Interviewer: The surface this nanobody covers is made mostly of two helices and a neighbouring loop, with hydrophobic side chains bordered by lysines and an arginine. It belongs to a minor capsid protein from Dysgonomonas.

The target sequence, possibly one domain of that protein, is: MNLNYDIQKIEKALAEAIRIGNVTEKVFLGQRPNLKDTSMTDFTVVSVASQITDLSALGTCMCQIELFAKNLSNGEKNATKLSLLYSRLLTIFPIQNDIYLFDIHPTVIPLGDDNYGYNVIAILIQTHIKTL

The starting nanobody, numbered sequentially along its chain, is: QVQLVESGGGLVQAGGSLRLSCGASGTTSSFLVLGWYRQASGKQRELVASIFNRGRADYADSVKGRFTISRDNAKNTVYLQMNSLKPEDTAVYYCKAASLSYYSASEYWGQGTQVTVSS

Structure prediction before any mutation:
């Protein structure tokens, strides 16, 4: 297996790009964090959302970026913040380096209230991985 | 070897204008963000402006409406147009670039260019 197909490395790469782009202050890999910390602000979760397919010249998969915006004090969705986070996310794509090409797939999924004080949208990221 | 080279600094009267330029060379990766920082004597280096893809630009509150950041991707160059300059804008101005190298951030800094605004 090509080391570039390592799920954790792919997620780390995408998370670092999100940090460089100042999309959210906190970025987590793989799954939603434990939210018992009441000081938690808006955050992002990055995951590999499909199998990795080897097409000989390159590998492909789909990544998912979940944008979590803290609900308003009355419990309602902060739609303005979600729109802002999404617009920030768009400004870092496409991403290309010697290993990865990441680009926004035209699919935005409103996931709704997470029941822990956040509303969530998911964005799919078309991912190409160079083989060695 | 990535190199960032600033130019356009100098001495200017209050109310005047300067345009800073920063050319980048020696990279095969695209920069995710380009920006300008400044450091006045005896102070911490502070962000002035950043530019991302698709026209997104972020500014420090102290320069909004007076400074404009722009980029020319064909020349791999970032600009800072500084209008209505004030003595408190006096500082060394540094160009910064950041990219994703494999799965890590890589940051690059220029050598700095002095801007002096006289009363």
């Amino acid at each position: 297996m090509n080391l570039n197909y390592d799920i954790q490395k792919i997620e780390k790469a995408l998370a670092e790009a999100i940090r460089i782009g100042n999309v959210t202050e906190k970025v987590f890999l793989g799954q939603r964090p434990n939210l018992k910390d009441t000081s938690m602000t808006d955050f992002t979760v990055v995951s590999v959302a499909s199998q990795i397919t080897d097409l000989s010249a390159l590998g492909t998969c789909m990544c998912q970026i979940e944008l979590f915006a803290k609900n308003l004090s009355n419990g309602e969705k902060n739609a303005t913040k979600l729109s802002l986070l999404y617009s920030r996310l768009l400004t870092i794509f496409p991403i290309q380096n010697d290993i990865y090409l990441f680009d926004i797939h035209p699919t935005v999924i409103p996931l709704g209230d997470d029941n822990y004080g956040y509303n969530v949208i998911a964005i799919l990221i078309q991912t190409h991985i160079k083989t060695l | 070897q990535v190199q960032l080279v600033e130019s356009g600094g100098g001495l200017v009267q209050a109310g005047g204008s300067l345009r800073l330029s920063c050319g980048a060379s020696g990279t095969t990766s695209s920069f995710l963000v380009l920006g300008w920082y400044r450091q006045a004597s005896g102070k911490q280096r502070e962000l002035v402006a950043s530019i991302f893809n698709r026209g997104r630009a972020d500014y420090a509150d102290s320069v909004k409406g007076r400074f404009t950041i722009s980029r020319d991707n064909a020349k791999n160059t970032v600009y800072l147009q500084m209008n209505s300059l004030k003595p408190e804008d006096t500082a060394v101005y540094y160009c910064k670039a950041a990219s994703l190298s494999y799965y890590s951030a890589s940051e690059y800094w220029g050598q700095g260019t002095q801007v002096t605004v006289s009363s």

How much of what we discuss is measured?

Designer: None of it: the structures and the effects on binding are computed, so they are plausible guesses at best.

Interviewer: The first variant puts tyrosine in place of the binder's Leu32 and asparagine in place of its Arg56. What happens?

Designer: Leu32, in CDR1, rests on the target's Ala17, Ile20 and Ile95. Arg56, in CDR2, lies against target Arg88 and Thr91, hydrogen bonding to Thr91 and the Gly21 backbone. Predicted binding is greatly reduced relative to the parent, meaning the best design so far. No reliable bound arrangement emerges, and either mutation could be responsible.

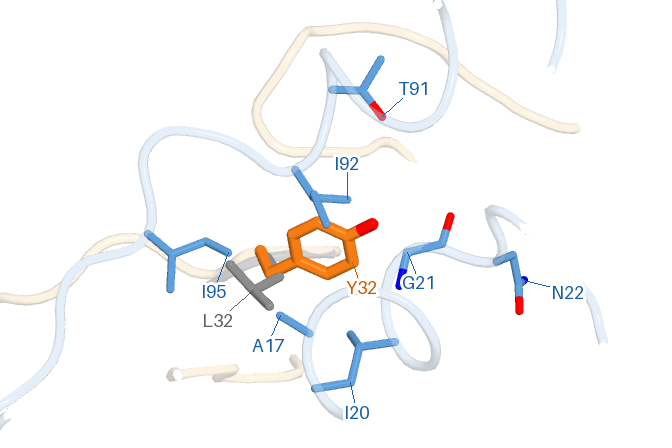
Tyrosine in place of Leu32, overlaid on the parent's pose, with the old side chain gray, the new one orange, and target residues including Ala17, Ile20 and Ile95 blue. In every panel, a dashed line is a polar contact in that particular model; the text goes by what most predictions agree on, which may be fewer bonds.

Interviewer: What about tryptophan in place of Leu32, on its own?

Designer: Replacing that same hydrophobic contact is predicted to be very damaging, and the nanobody cannot be placed with confidence. The space among target Ala17, Ile20 and Ile95 is probably too tight for a large ring.

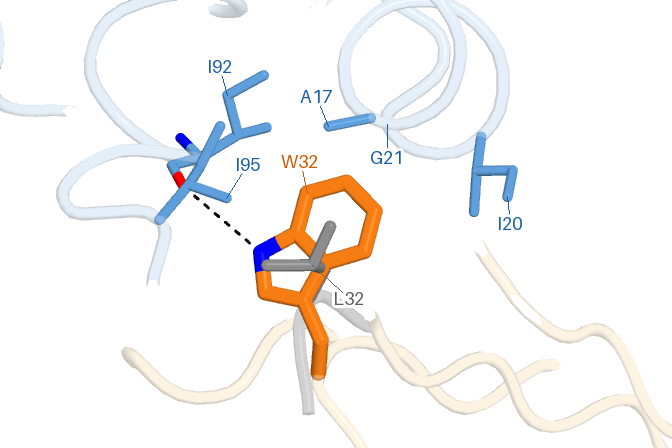
Tryptophan in place of Leu32, with target Ala17, Ile20, Ile92 and Ile95.

Interviewer: And glutamate in place of Leu100, in CDR3?

Designer: The leucine touches target Ala13, while its backbone hydrogen bonds to target Asn97. Computed binding goes down sharply. There is no dependable complex to inspect, but a carboxylate would likely shed water here without finding a compensating partner.

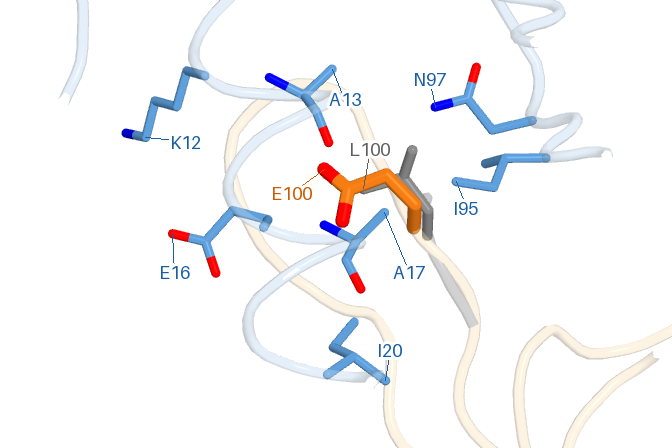
Glutamate in place of Leu100, with target Ala13, Glu16, Ile95 and Asn97.

Interviewer: How does tryptophan in place of Phe52 fare?

Designer: This CDR2 ring lies over target Gly21. The mutation is predicted to weaken binding greatly, leaving the pose uncertain. Glycine lets a ring come close to the helix, and the larger indole may not fit so near.

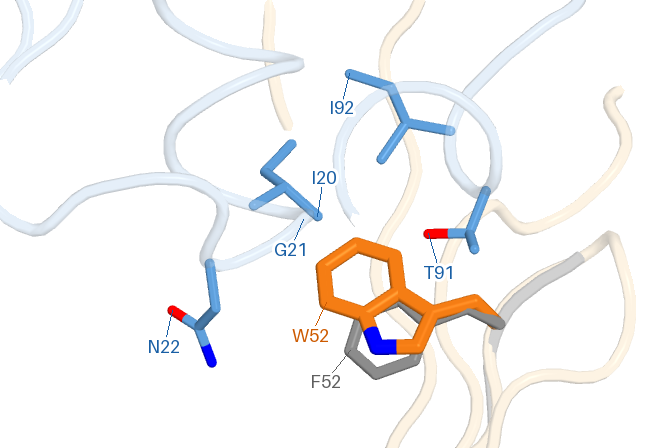
Tryptophan in place of Phe52, overlaid on the parent's pose, with target Gly21, Thr91 and Ile92.

Interviewer: Suppose CDR1 takes isoleucine in place of Ser29 and arginine in place of Ser30?

Designer: Ser29 only grazes target Asn97, and Ser30 has no consistent partner. Predicted binding is much reduced, with no trustworthy placement of the nanobody. Those sparse contacts do not explain the loss, and neither mutation can be singled out.

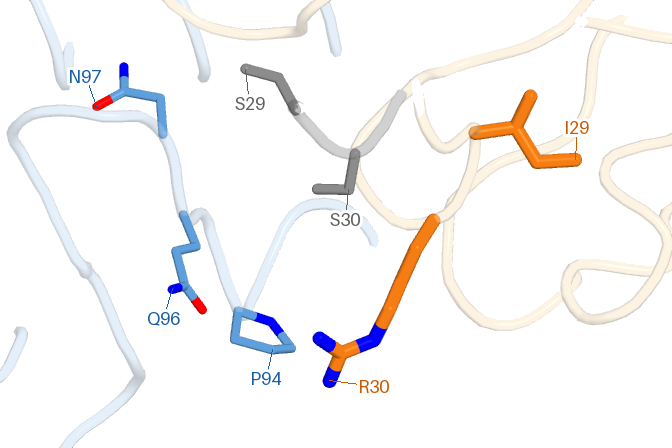
Isoleucine in place of Ser29 and arginine in place of Ser30, overlaid on the parent's pose, with target Pro94, Gln96 and Asn97.

Interviewer: What does aspartate in place of Tyr103 do?

Designer: The tyrosine, in CDR3, leans on target Lys9, Lys12 and Ala13. The mutation is predicted to be advantageous, and this variant becomes the parent. Asp103 still touches Lys12 and Ala13 and forms salt bridges with Lys9 and Lys12. A negative charge probably suits this basic patch better than a ring does. Nearby, binder Tyr102 gains contact with target Lys9 and Tyr100, although binder Arg54 loses its hydrogen bond to the target's Phe93 backbone.

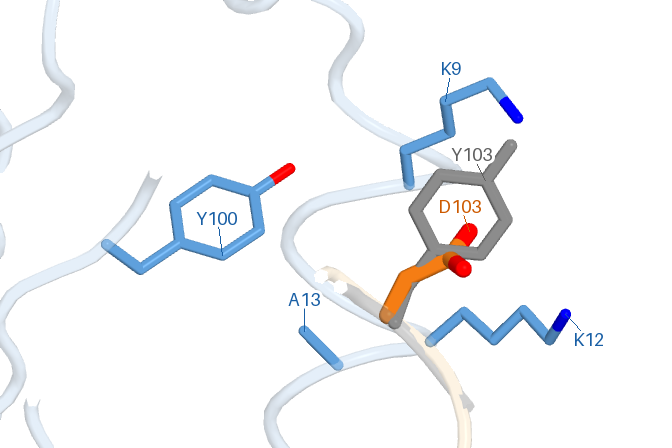
Aspartate in place of Tyr103, with target Lys9, Lys12, Ala13 and Tyr100.

Interviewer: And glycine in place of Arg54?

Designer: This CDR2 arginine lies against target Leu90 and hydrogen bonds to its backbone. Computed binding drops steeply. Gly54 makes a main-chain hydrogen bond with target Thr91, but the Leu90 contacts vanish and binder Asn53 no longer packs against Thr91. The arginine probably secures the end of that helix, where backbone carbonyls are free to accept hydrogen bonds.

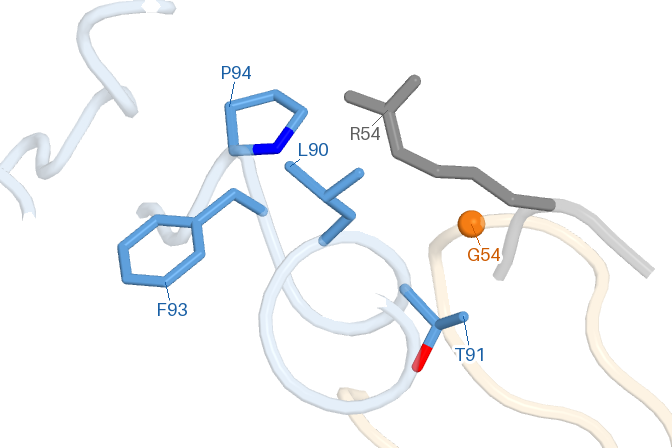
Glycine in place of Arg54, with target Leu90, Thr91, Phe93 and Pro94.

Interviewer: What comes of phenylalanine in place of Ser29 together with glutamate in place of Tyr102?

Designer: Ser29 has no lasting contact in this parent. Tyr102 touches target Lys9, Ile99 and Tyr100, and its backbone bonds to Asn97. Predicted binding is improved, and both mutations are carried forward. Glu102 keeps the Asn97 bond and the Ile99 contact, while Phe29 just brushes target Gln96. Binder Arg54 regains its bond to Phe93, and binder Val33 meets target Ile20. More negative charge near the target's lysines may help, but the credit cannot be divided between the mutations.

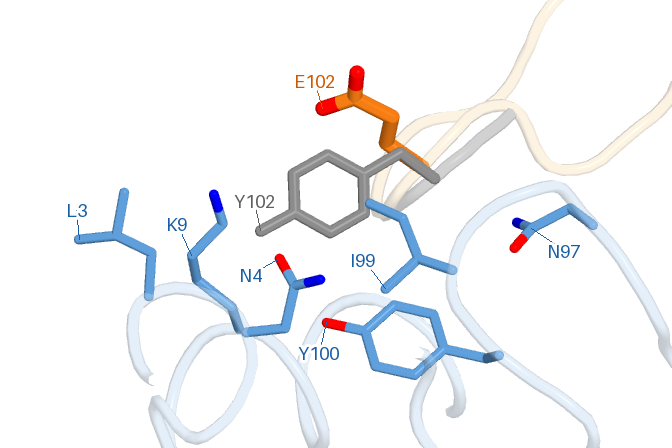
Glutamate in place of Tyr102, with target Lys9, Asn97, Ile99 and Tyr100.

Interviewer: How about isoleucine in place of Leu32?

Designer: The leucine still sits on target Ala17, Ile20 and Ile95. Computed binding goes up, making this the new parent. Ile32 keeps those partners and also reaches target Ile92. Binder Ser30 now bonds to the target's Gln96 backbone and binder Phe52 meets Thr91, though Val33 leaves Ile20 and Arg56 loses a bond to the target's Asn22 backbone. The same volume, branched differently, seems to fit this hydrophobic hollow better.

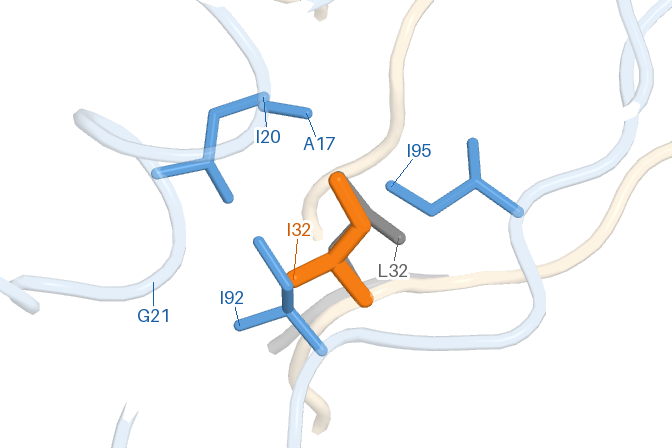
Isoleucine in place of Leu32, with target Ala17, Ile20, Ile92 and Ile95.

Interviewer: And leucine in place of Phe52?

Designer: The ring now spans target Gly21 and Thr91. The mutation is predicted to weaken binding. Leu52 touches Thr91 and Ile92 but leaves Gly21, and binder Arg54 loses its bond to Leu90. Given the tryptophan result too, the site appears to prefer a flat group of phenylalanine's size.

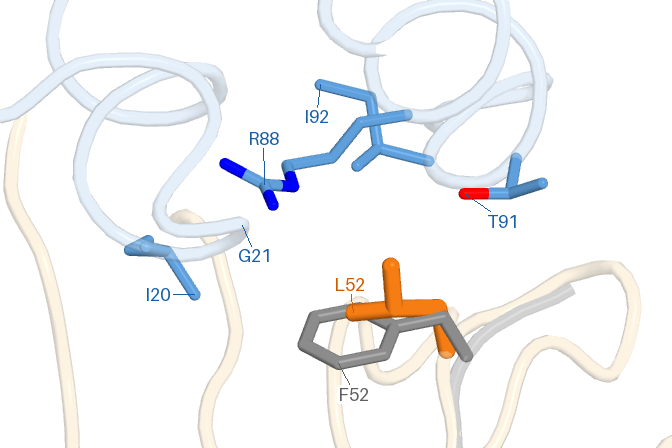
Leucine in place of Phe52, with target Gly21, Thr91 and Ile92.

Interviewer: What happens with alanine in place of Ser30?

Designer: The serine hydrogen bonds to the backbone of target Gln96. Predicted binding is essentially unchanged, and the parent stays. Ala30 has no persistent contact, but binder Phe29 settles against target Gln96 and Asp98, which may offset the loss.

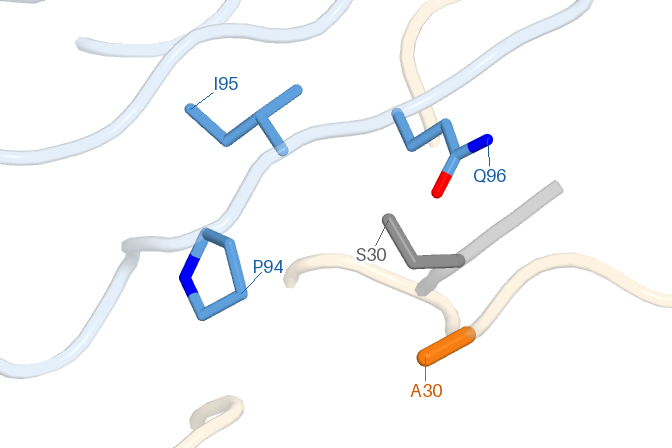
Alanine in place of Ser30, with target Pro94, Ile95 and Gln96.

Interviewer: And tyrosine in place of Ser99?

Designer: This CDR3 serine hardly reaches target Ile20. The mutation is predicted to be damaging. Tyrosine makes the same glancing contact, so the interface offers no clear explanation.

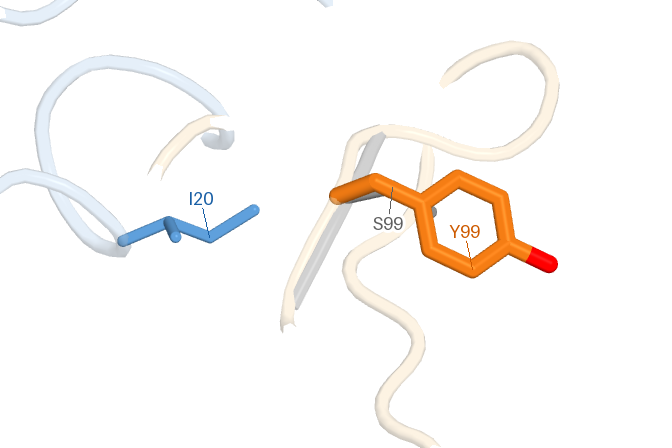
Tyrosine in place of Ser99, with target Ile20.

Interviewer: What about tyrosine in place of Phe52 with glutamine in place of Arg56?

Designer: Phe52 covers target Gly21 and Thr91. Arg56 hydrogen bonds to those same residues and lies against target Arg88, a like charge. Computed binding goes down. Tyr52 keeps the ring contacts and adds a hydrogen bond to target Asn22, while Gln56 merely touches Thr91. Losing the arginine's bonds may outweigh any relief from repulsion, although the tyrosine could also contribute.

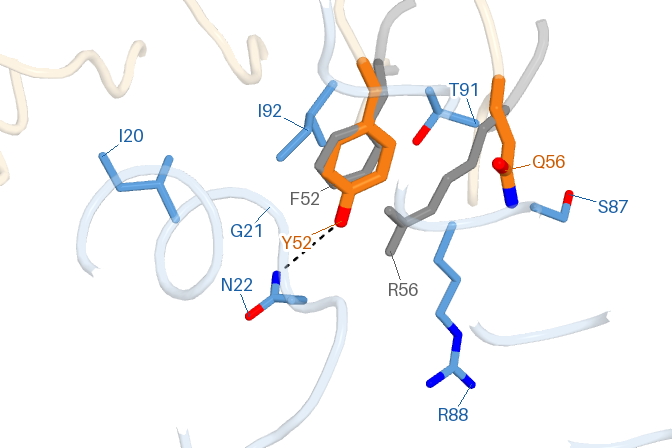
Tyrosine in place of Phe52 and glutamine in place of Arg56, with target Gly21, Asn22, Arg88 and Thr91.

Interviewer: How does leucine in place of Ala105 turn out?

Designer: The alanine, in CDR3, contacts target Ile20. The mutation is predicted to be tolerated, without a clear gain, so it is not kept. Leu105 also contacts Ile20, and binder Leu100 picks up target Glu16. There seems to be room for extra bulk but little reward.

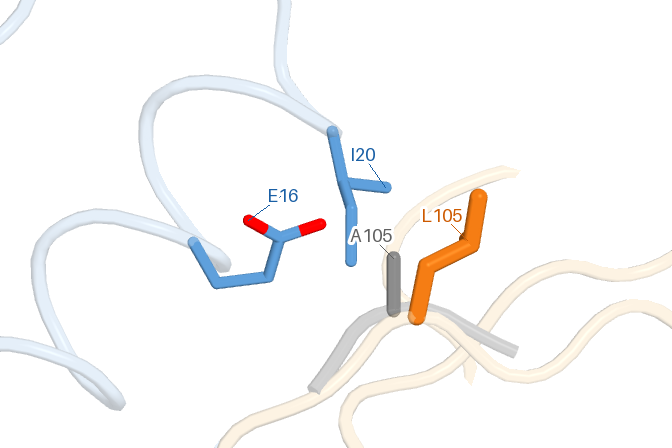
Leucine in place of Ala105, with target Glu16 and Ile20.

Interviewer: And alanine in place of Arg54?

Designer: In this parent the arginine rests on target Leu90 and bonds to the Leu90 and Phe93 backbones. Predicted binding is reduced. Ala54 instead touches Thr91 and makes a main-chain bond with it, while binder Ser30 lets go of Gln96. As with glycine, the likely cost is the missing long hydrogen bond donor.

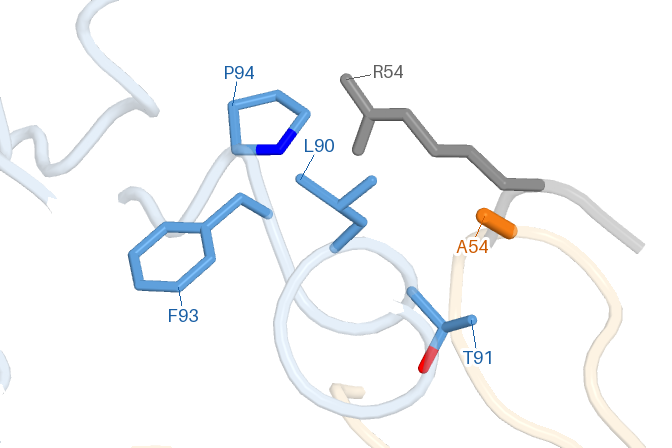
Alanine in place of Arg54, with target Leu90, Thr91, Phe93 and Pro94.

Interviewer: Which design comes out best overall?

Designer: The one with phenylalanine in place of Ser29, isoleucine in place of Leu32, glutamate in place of Tyr102 and aspartate in place of Tyr103. Its predicted binding is greatly improved over the start, and its interface is modelled with confidence.

Its sequence is: QVQLVESGGGLVQAGGSLRLSCGASGTTFSFIVLGWYRQASGKQRELVASIFNRGRADYADSVKGRFTISRDNAKNTVYLQMNSLKPEDTAVYYCKAASLSEDSASEYWGQGTQVTVSS

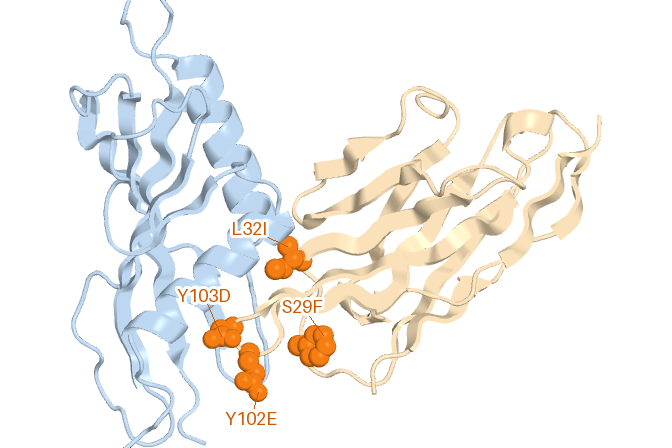
The whole final complex, with the target pale blue, the binder pale orange and the side chains that differ from the start as orange spheres.

Interviewer: So what does this target want from a binder?

Designer: The predictions favor a branched aliphatic residue at binder position 32, preferably isoleucine, against target Ala17, Ile20, Ile92 and Ile95. They also favor phenylalanine at binder position 52, over target Gly21, and leucine at position 100, against target Ala13 and Ile95.

Around that core, binder Asn53, Arg54 and Arg56 hydrogen bond to the target's backbone, with the clearest case for arginine at 54. The target's lysine patch favors aspartate at binder position 103, whose salt bridge to Lys12 persists in the final design. Binder Glu102 and Phe29, beside the target's Asn97 loop, are supported only as a pair.

The predictions argue against tryptophan at binder positions 32 and 52, leucine at 52, glycine or alanine at 54, and tyrosine at 99. They also make negative charge a matter of location: it is favored facing the lysines and is best avoided at binder position 100, where the contacts are hydrophobic.